# Side-chain replacements in a minibinder against a Knr4/Smi1-like protein

The target is a Knr4/Smi1-like domain-containing protein from Bacillota.

Target sequence: MSKIVTWKNSNGKLLGNEIVDAEKQLNVKFPQDYIEVVSENDGGYPHPNKFKFNDKEEVFNNLISFKEDDYSNIFEVLEDVFDRIVKGVIPIAEDPFGNLICFDFRDKKVPNVIFWNHEVADKDSEKSILFICETFTELLNMLY

Starting binder sequence: NKVPEEDLTIIGFKKAMKKVKRRLERGEITVEEALEEISNYFEQLEEYFLKNNLDPEDLQMVFYELARFKWMIPDHVKRFRRRQAAKKEKNQ

In silico complex, binder last:
């Protein structure tokens, strides 16, 4: 089973249709394992929060939020990066440096998890996307 | 200038960042004013955490948010202004 992750400073449980509405607007269906976590821990900060990626230590800073008044809500994030992020790549978490952890829905209904490098995206959008793992649960199991 | 005690949380800090970002986009404040306002908020939050022996990991989270805000806001303004200029060109 997965590692135990403690979520801190979240917006709490989502009580409305925020996720379903986002799915409709973005034309995607989020995986159930992600929905179960984010619906209880919207915008939360995980502990532990580090993982290894490309022989470097990376930080899962916080979940992107579905609440309109959160600084890191999904539509605010998408508006900030829409000209540098390919269609079908949907942000789900942030690091401290402006990079994103995303679901990659390109040509598939069940997304994998990728890293979007904001500095690379300015110069070469194709190289901005690097594979992390297959599922959100796998990502959480990588945290230490 | 003084943040109410009930707002001295990471959630309150993030709400303040969003409000300041909107005021910056609307041209109501400068980048320098935005950074100063958020830094002042952080100083009050830091003081509150230290006085009340609150969890230093929570203060670290707020510090990461401050650092990210300081790094990203100047570039955000430049991109936002370019997007607004492009929209005006299309409407003419």
């Amino acid at each position: 089973m997965s590692k135990i992750v403690t979520w801190k400073n979240s917006n709490g449980k989502l009580l409305g249709n925020e996720i379903v509405d986002a799915e409709k607007q973005l034309n995607v269906k989020f995986p159930q394992d992600y929905i179960e976590v984010v619906s209880e821990n919207d915008g939360g900060y995980p502990h532990p929060n580090k993982f290894k990626f490309n022989d470097k230590e990376e930080v899962f800073n916080n979940l992107i939020s579905f609440k309109e008044d959160d600084y890191s809500n999904i539509f605010e994030v998408l508006e900030d990066v829409f000209d540098r992020i390919v269609k079908g790549v949907i942000p789900i978490a942030e690091d401290p440096f402006g990079n994103l952890i995303c679901f990659d829905f390109r040509d598939k209904k069940v997304p994998n998890v990728i890293f979007w490098n904001h500095e690379v995206a300015d110069k070469d959008s194709e190289k901005s996307i690097l594979f992390i793992c297959e599922t959100f649960t796998e990502l959480l199991n990588m945290l230490y | 200038n003084k943040v109410p005690e009930e707002d001295l949380t990471i959630i309150g800090f993030k709400k303040a960042m969003k409000k300041v970002k909107r005021r910056l986009e609307r041209g109501e404040i400068t980048v320098e004013e935005a950074l100063e306002e958020i830094s002042n908020y952080f100083e009050q939050l830091e003081e509150y955490f230290l006085k009340n022996n609150l969890d230093p990991e929570d203060l670290q989270m707020v510090f990461y948010e401050l650092a990210r805000f300081k790094w990203m806001i100047p570039d955000h303004v430049k991109r936002f202004r370019r997007r607004q200029a492009a929209k005006k060109e299309k409407n003419q």

All structures and binding outcomes described here are computed predictions, and none has been measured.

## Lys14Arg + Glu65Asp

Lys14Arg + Glu65Asp improves predicted engagement of the target relative to the starting design. In the binder's first helix, Arg14 keeps the lysine's hydrogen bond to target Tyr45 and salt bridge to Asp70, trades packing against Tyr71 for Tyr45, and adds a hydrogen bond to Ser72. In the third helix, the shorter Asp65 still bonds to target Tyr45 and Asn61. Arginine's extra hydrogen-bond donors may help, but the replacements cannot be credited separately. Both are carried forward.

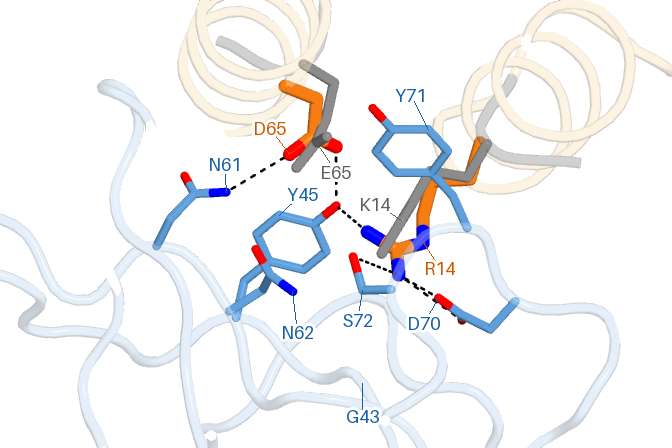
Lys14Arg + Glu65Asp near target Tyr45, Asn61, Asp70 and Ser72, with old side chains gray, new ones orange and target residues blue. Here and below, any dashes link polar atoms that lie close in one sampled model; the text counts only contacts that most of the models share.

## Arg68His

Compared with the best design so far, Arg68His is predicted to bind more weakly. From the third helix, binder Arg68 forms salt bridges with target Glu94 and Asp95 and hydrogen bonds to the backbone of Asp95 and Asn99. Histidine bonds to Glu94 and keeps the main-chain link to target Pro96, but loses the salt bridges and the other backbone bonds. It is probably too short and too seldom charged for this acidic patch, and Arg68 stays.

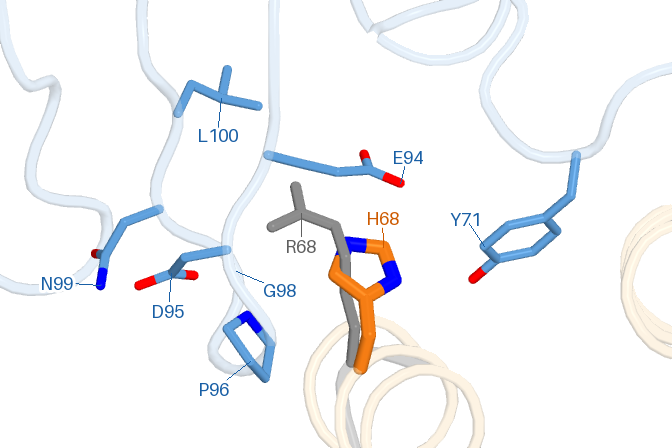
Arg68His beside target Glu94, Asp95, Pro96 and Asn99.

## Arg22Lys

The prediction places Arg22Lys about level with the best design so far. Either side chain reaches from the binder's first helix to form a salt bridge with target Glu76, so the chemistry changes little. The replacement is not kept.

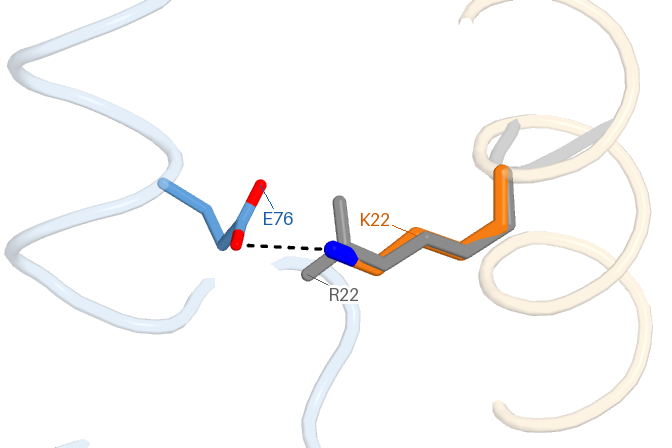
Arg22Lys opposite target Glu76.

## Ala67Ile

With Ala67Ile, the binder is expected to hold the target about as firmly as before. The alanine, in the third helix, only grazes target Pro96, whereas isoleucine rests against Phe97. This added hydrophobic contact brings no clear advantage, and Ala67 remains.

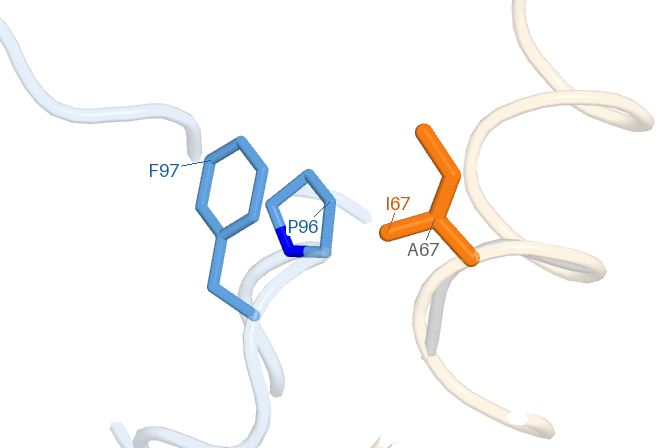
Ala67Ile next to target Pro96 and Phe97.

## Trp71Pro

Trp71Pro makes for a far worse binder in the model. Binder Trp71 lies against target Phe97 and His118, while proline reaches only Phe97. Nearby, binder Arg68 loses its hold on target Asp95 and Gly98. Proline both removes a broad aromatic surface and deprives the third helix of a backbone hydrogen-bond donor, and either could contribute. The candidate is dropped.

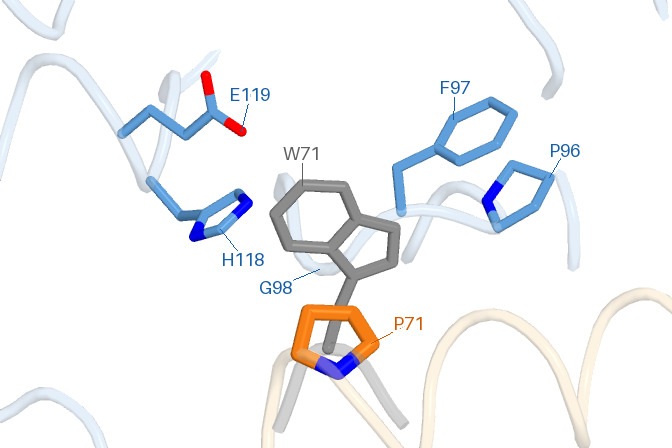
Trp71Pro with target Phe97, Gly98 and His118.

## Ile10Trp + Phe69Val

Ile10Trp + Phe69Val is predicted to make a much looser binder than the best design so far. Binder position 10, in the first helix, still touches target Asn9, and position 69, in the third, still touches target Tyr71, so these contacts explain little. Tryptophan may be too bulky, or valine may cover the tyrosine ring poorly. Binder Arg14 also stops resting on target Tyr45. Neither replacement is kept.

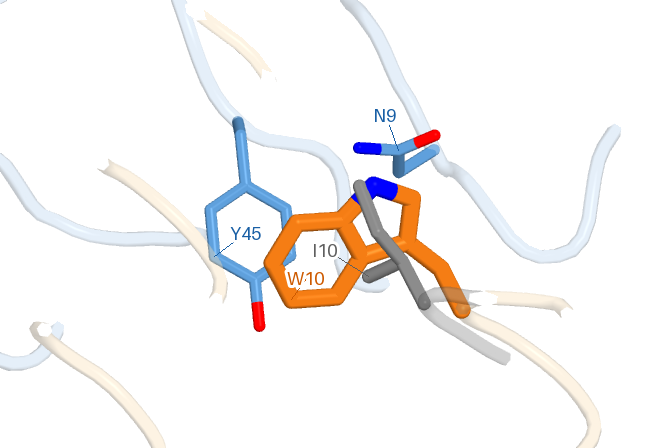
Ile10Trp beside target Asn9 and Tyr45.

## Ile11Trp

Ile11Trp leaves computed engagement comparable to that of the best design so far. Binder Ile11, in the first helix, just brushes target Ser10, while tryptophan spreads across target Asn11, Asp69 and Asp70. Meanwhile binder Arg14 exchanges its bond to target Ser72 for one to the Gly43 backbone and loses its packing against Tyr45. Gains and losses may cancel, and Ile11 stays.

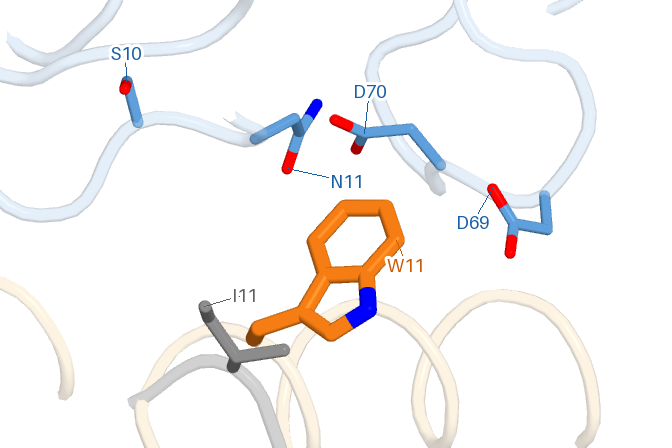
Ile11Trp among target Ser10, Asn11, Asp69 and Asp70.

## Arg82His

Set against the best design so far, Arg82His gives weaker modelled binding. Binder Arg82, far along the third helix, pairs with target Glu79 and leans on Phe82. Histidine makes no lasting contact, which suggests that this position needs reach, positive charge or both. The arginine is retained.

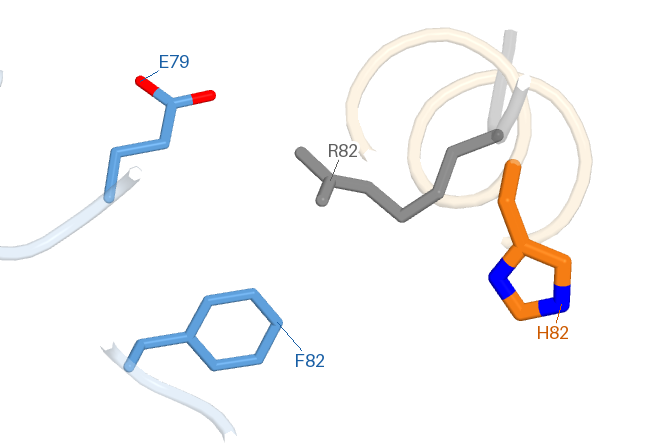
Arg82His near target Glu79 and Phe82.

## Arg22Met + Asp58Asn

The model puts Arg22Met + Asp58Asn roughly on a par with the best design so far. Methionine gives up the first helix's Arg22 salt bridge to target Glu76. In the third helix, Asn58 gives up the bridge to target Lys8 and only skims Asn9. These charge pairs appear dispensable, perhaps because binder Lys21 and Asp55 can serve the same partners. Neither replacement is carried forward.

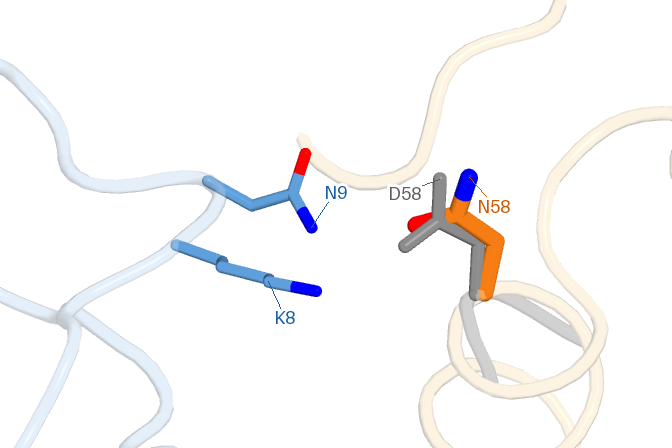
Asp58Asn beside target Lys8 and Asn9.

## Asp58Ala

With Asp58Ala, the binder's predicted grip is essentially unchanged. Alanine loses the salt bridge to target Lys8 and finds no steady partner, supporting the inference that this side chain contributes little. The best design so far keeps Asp58.

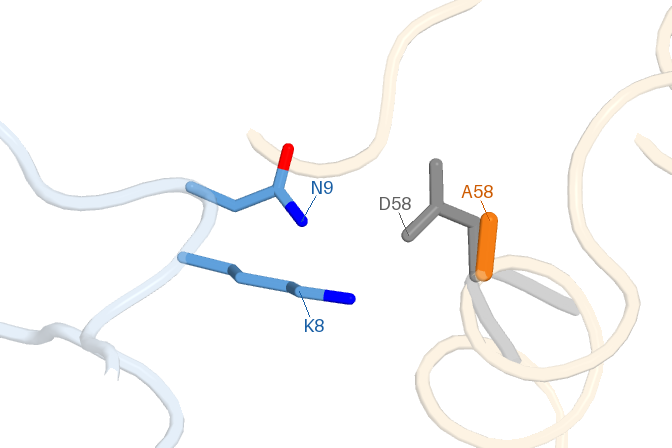
Asp58Ala with target Lys8 and Asn9.

## Arg14Phe + Arg79Gln

Arg14Phe + Arg79Gln makes for a far poorer predicted binder. Beforehand, binder Arg14 engages target Tyr45, Asp70 and Ser72, while Arg79 in the third helix pairs with target Glu76 and touches Glu79. The candidate cannot be placed reliably on the target, so its new contacts are unknown. Removing positive charge opposite an acidic surface is a plausible cause, and both replacements are discarded.

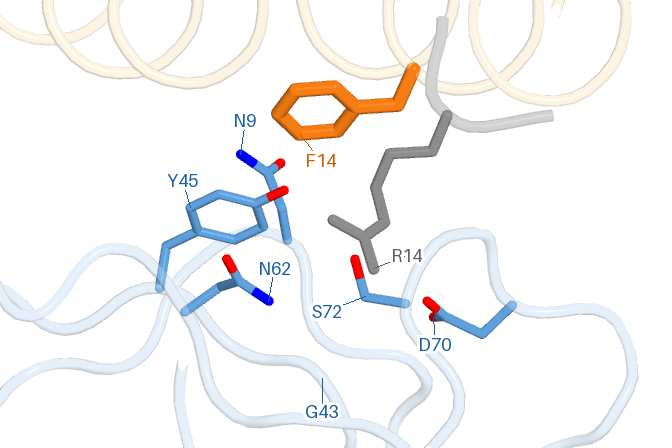
Arg14Phe with target Tyr45, Asp70 and Ser72.

## Arg14Leu

Arg14Leu is expected to make the binder much looser than the best design so far. Again no trustworthy binding arrangement emerges, and here position 14 alone is responsible. Leucine cannot supply the arginine's hydrogen bonds to target Tyr45 and Ser72 or its charge opposite Asp70, so that polar network probably anchors the first helix. Arg14 stays.

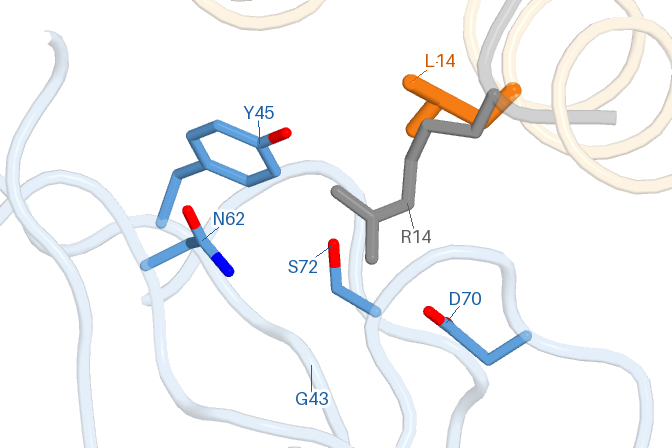
Arg14Leu with target Gly43, Tyr45, Asp70 and Ser72.

## Arg14Tyr + Trp71Val

Arg14Tyr + Trp71Val sharply reduces predicted engagement. Binder Tyr14 keeps a hydrogen bond to target Tyr45 but loses Asp70 and Ser72, while binder Val71 touches target Phe97 but no longer His118. A hydroxyl seems an incomplete substitute for arginine, and valine a small one for tryptophan, though their shares of the loss cannot be separated. The candidate is set aside.

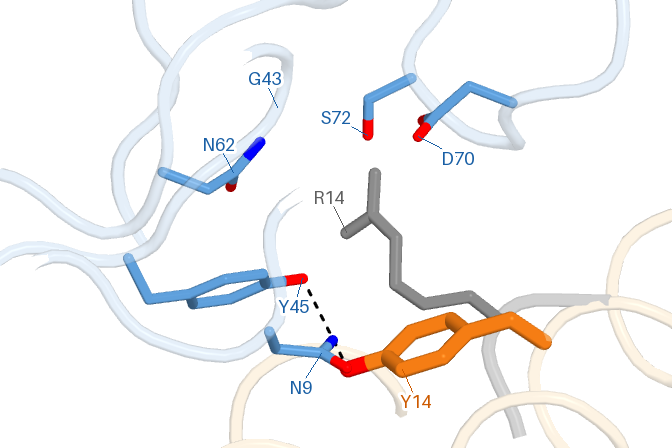
Arg14Tyr near target Tyr45, Asp70 and Ser72.

## Ile10Val

Relative to the best design so far, Ile10Val is predicted to bind more strongly. The isoleucine touches target Asn9, whereas valine, one carbon smaller, nestles against both Asn9 and Tyr45. Binder Asp58 also regains a hydrogen bond to target Asn9 that it had in the starting design. The smaller side chain may let the first helix settle more comfortably, and the replacement is carried forward.

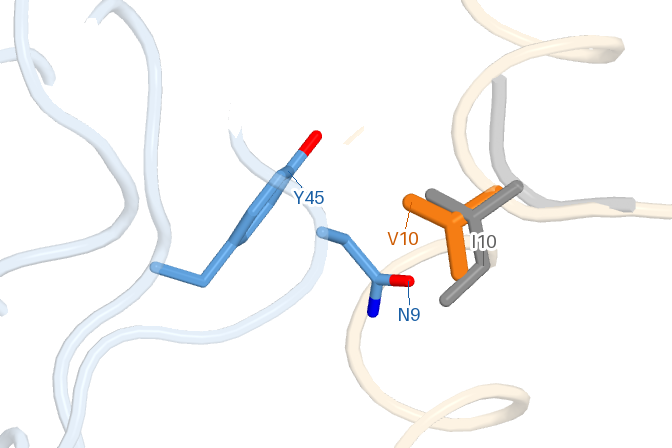
Ile10Val beside target Asn9 and Tyr45.

## Arg79His

The prediction places Arg79His below the best design so far, which now includes Val10. Binder Arg79 lies along target Glu79, whereas histidine meets target Arg84. Elsewhere in the third helix, binder Arg68 loses its salt bridge to target Asp95 and its bond to the Asn99 backbone. New contacts, including a hydrogen bond from binder Trp71 to target His118, apparently do not compensate. Arg79 is retained.

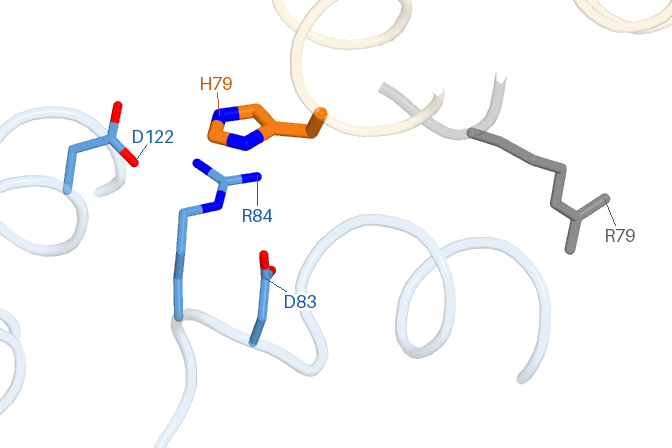
Arg79His near target Asp83, Arg84 and Asp122, with the old binder superimposed on the new pose.

## Met17Ser + Tyr64Ala

With Met17Ser + Tyr64Ala, the modelled binder holds the target far less firmly. Binder Ser17, in the first helix, still touches target Tyr71 as the methionine does. In the third helix, Ala64 keeps the tyrosine's contact with target Pro96 but loses Val59, and binder Arg68 again loses bonds to target Asp95 and Asn99. Reduced hydrophobic burial at either site could explain the result. Neither replacement is kept.

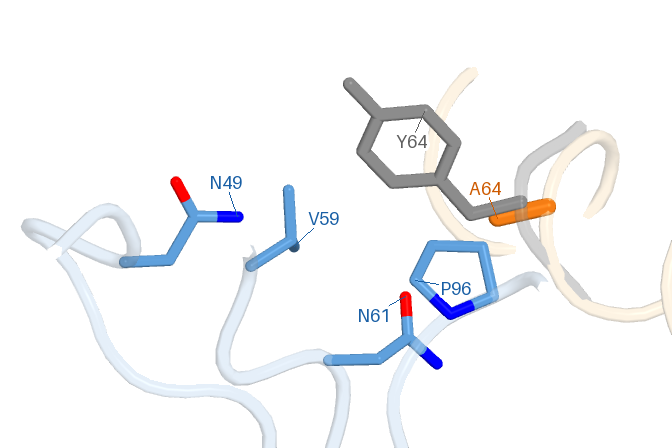
Tyr64Ala among target Asn49, Val59, Asn61 and Pro96.

## The final design: Ile10Val + Lys14Arg + Glu65Asp

The best design overall carries Ile10Val + Lys14Arg + Glu65Asp. It is predicted to bind far better than the starting design, and its interface is modelled with confidence.

Final binder sequence: NKVPEEDLTVIGFRKAMKKVKRRLERGEITVEEALEEISNYFEQLEEYFLKNNLDPEDLQMVFYDLARFKWMIPDHVKRFRRRQAAKKEKNQ

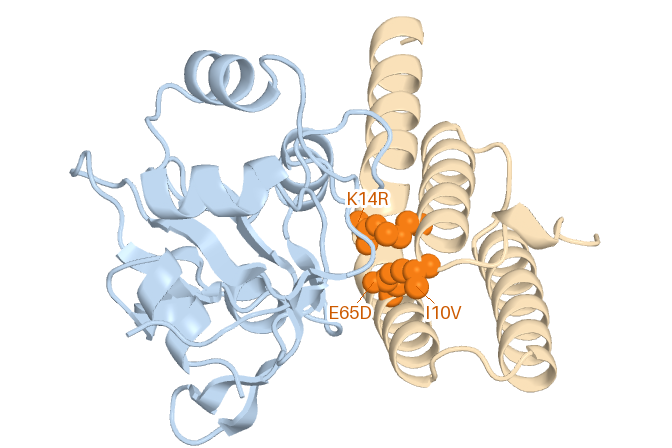
The final complex, with the target pale blue, the binder pale orange and the side chains changed by Ile10Val + Lys14Arg + Glu65Asp as orange spheres.

## What this target wants from a binder

The predictions favor arginines that combine charge pairing with hydrogen bonding: binder Arg14 against target Tyr45, Asp70 and Ser72, and binder Arg68 against target Glu94, Asp95 and the adjoining loop. They also favor a broad aromatic, Trp71, over target Phe97 and His118, and a compact valine at binder position 10 beside target Asn9 and Tyr45. Binder Asp65 suits target Tyr45 and Asn61, although its own contribution is not isolated. The large side chains of binder Met17, Tyr64 and Phe69 look worth preserving, on the evidence of paired replacements only.

The changes to avoid are an uncharged residue at binder position 14, proline at 71, and histidine in place of arginine at 68, 79 or 82. Added bulk at 11 or 67 and lost salt bridges at 22 and 58 make little predicted difference. What the predictions reward is well-placed arginines with closely fitting hydrophobic side chains around them.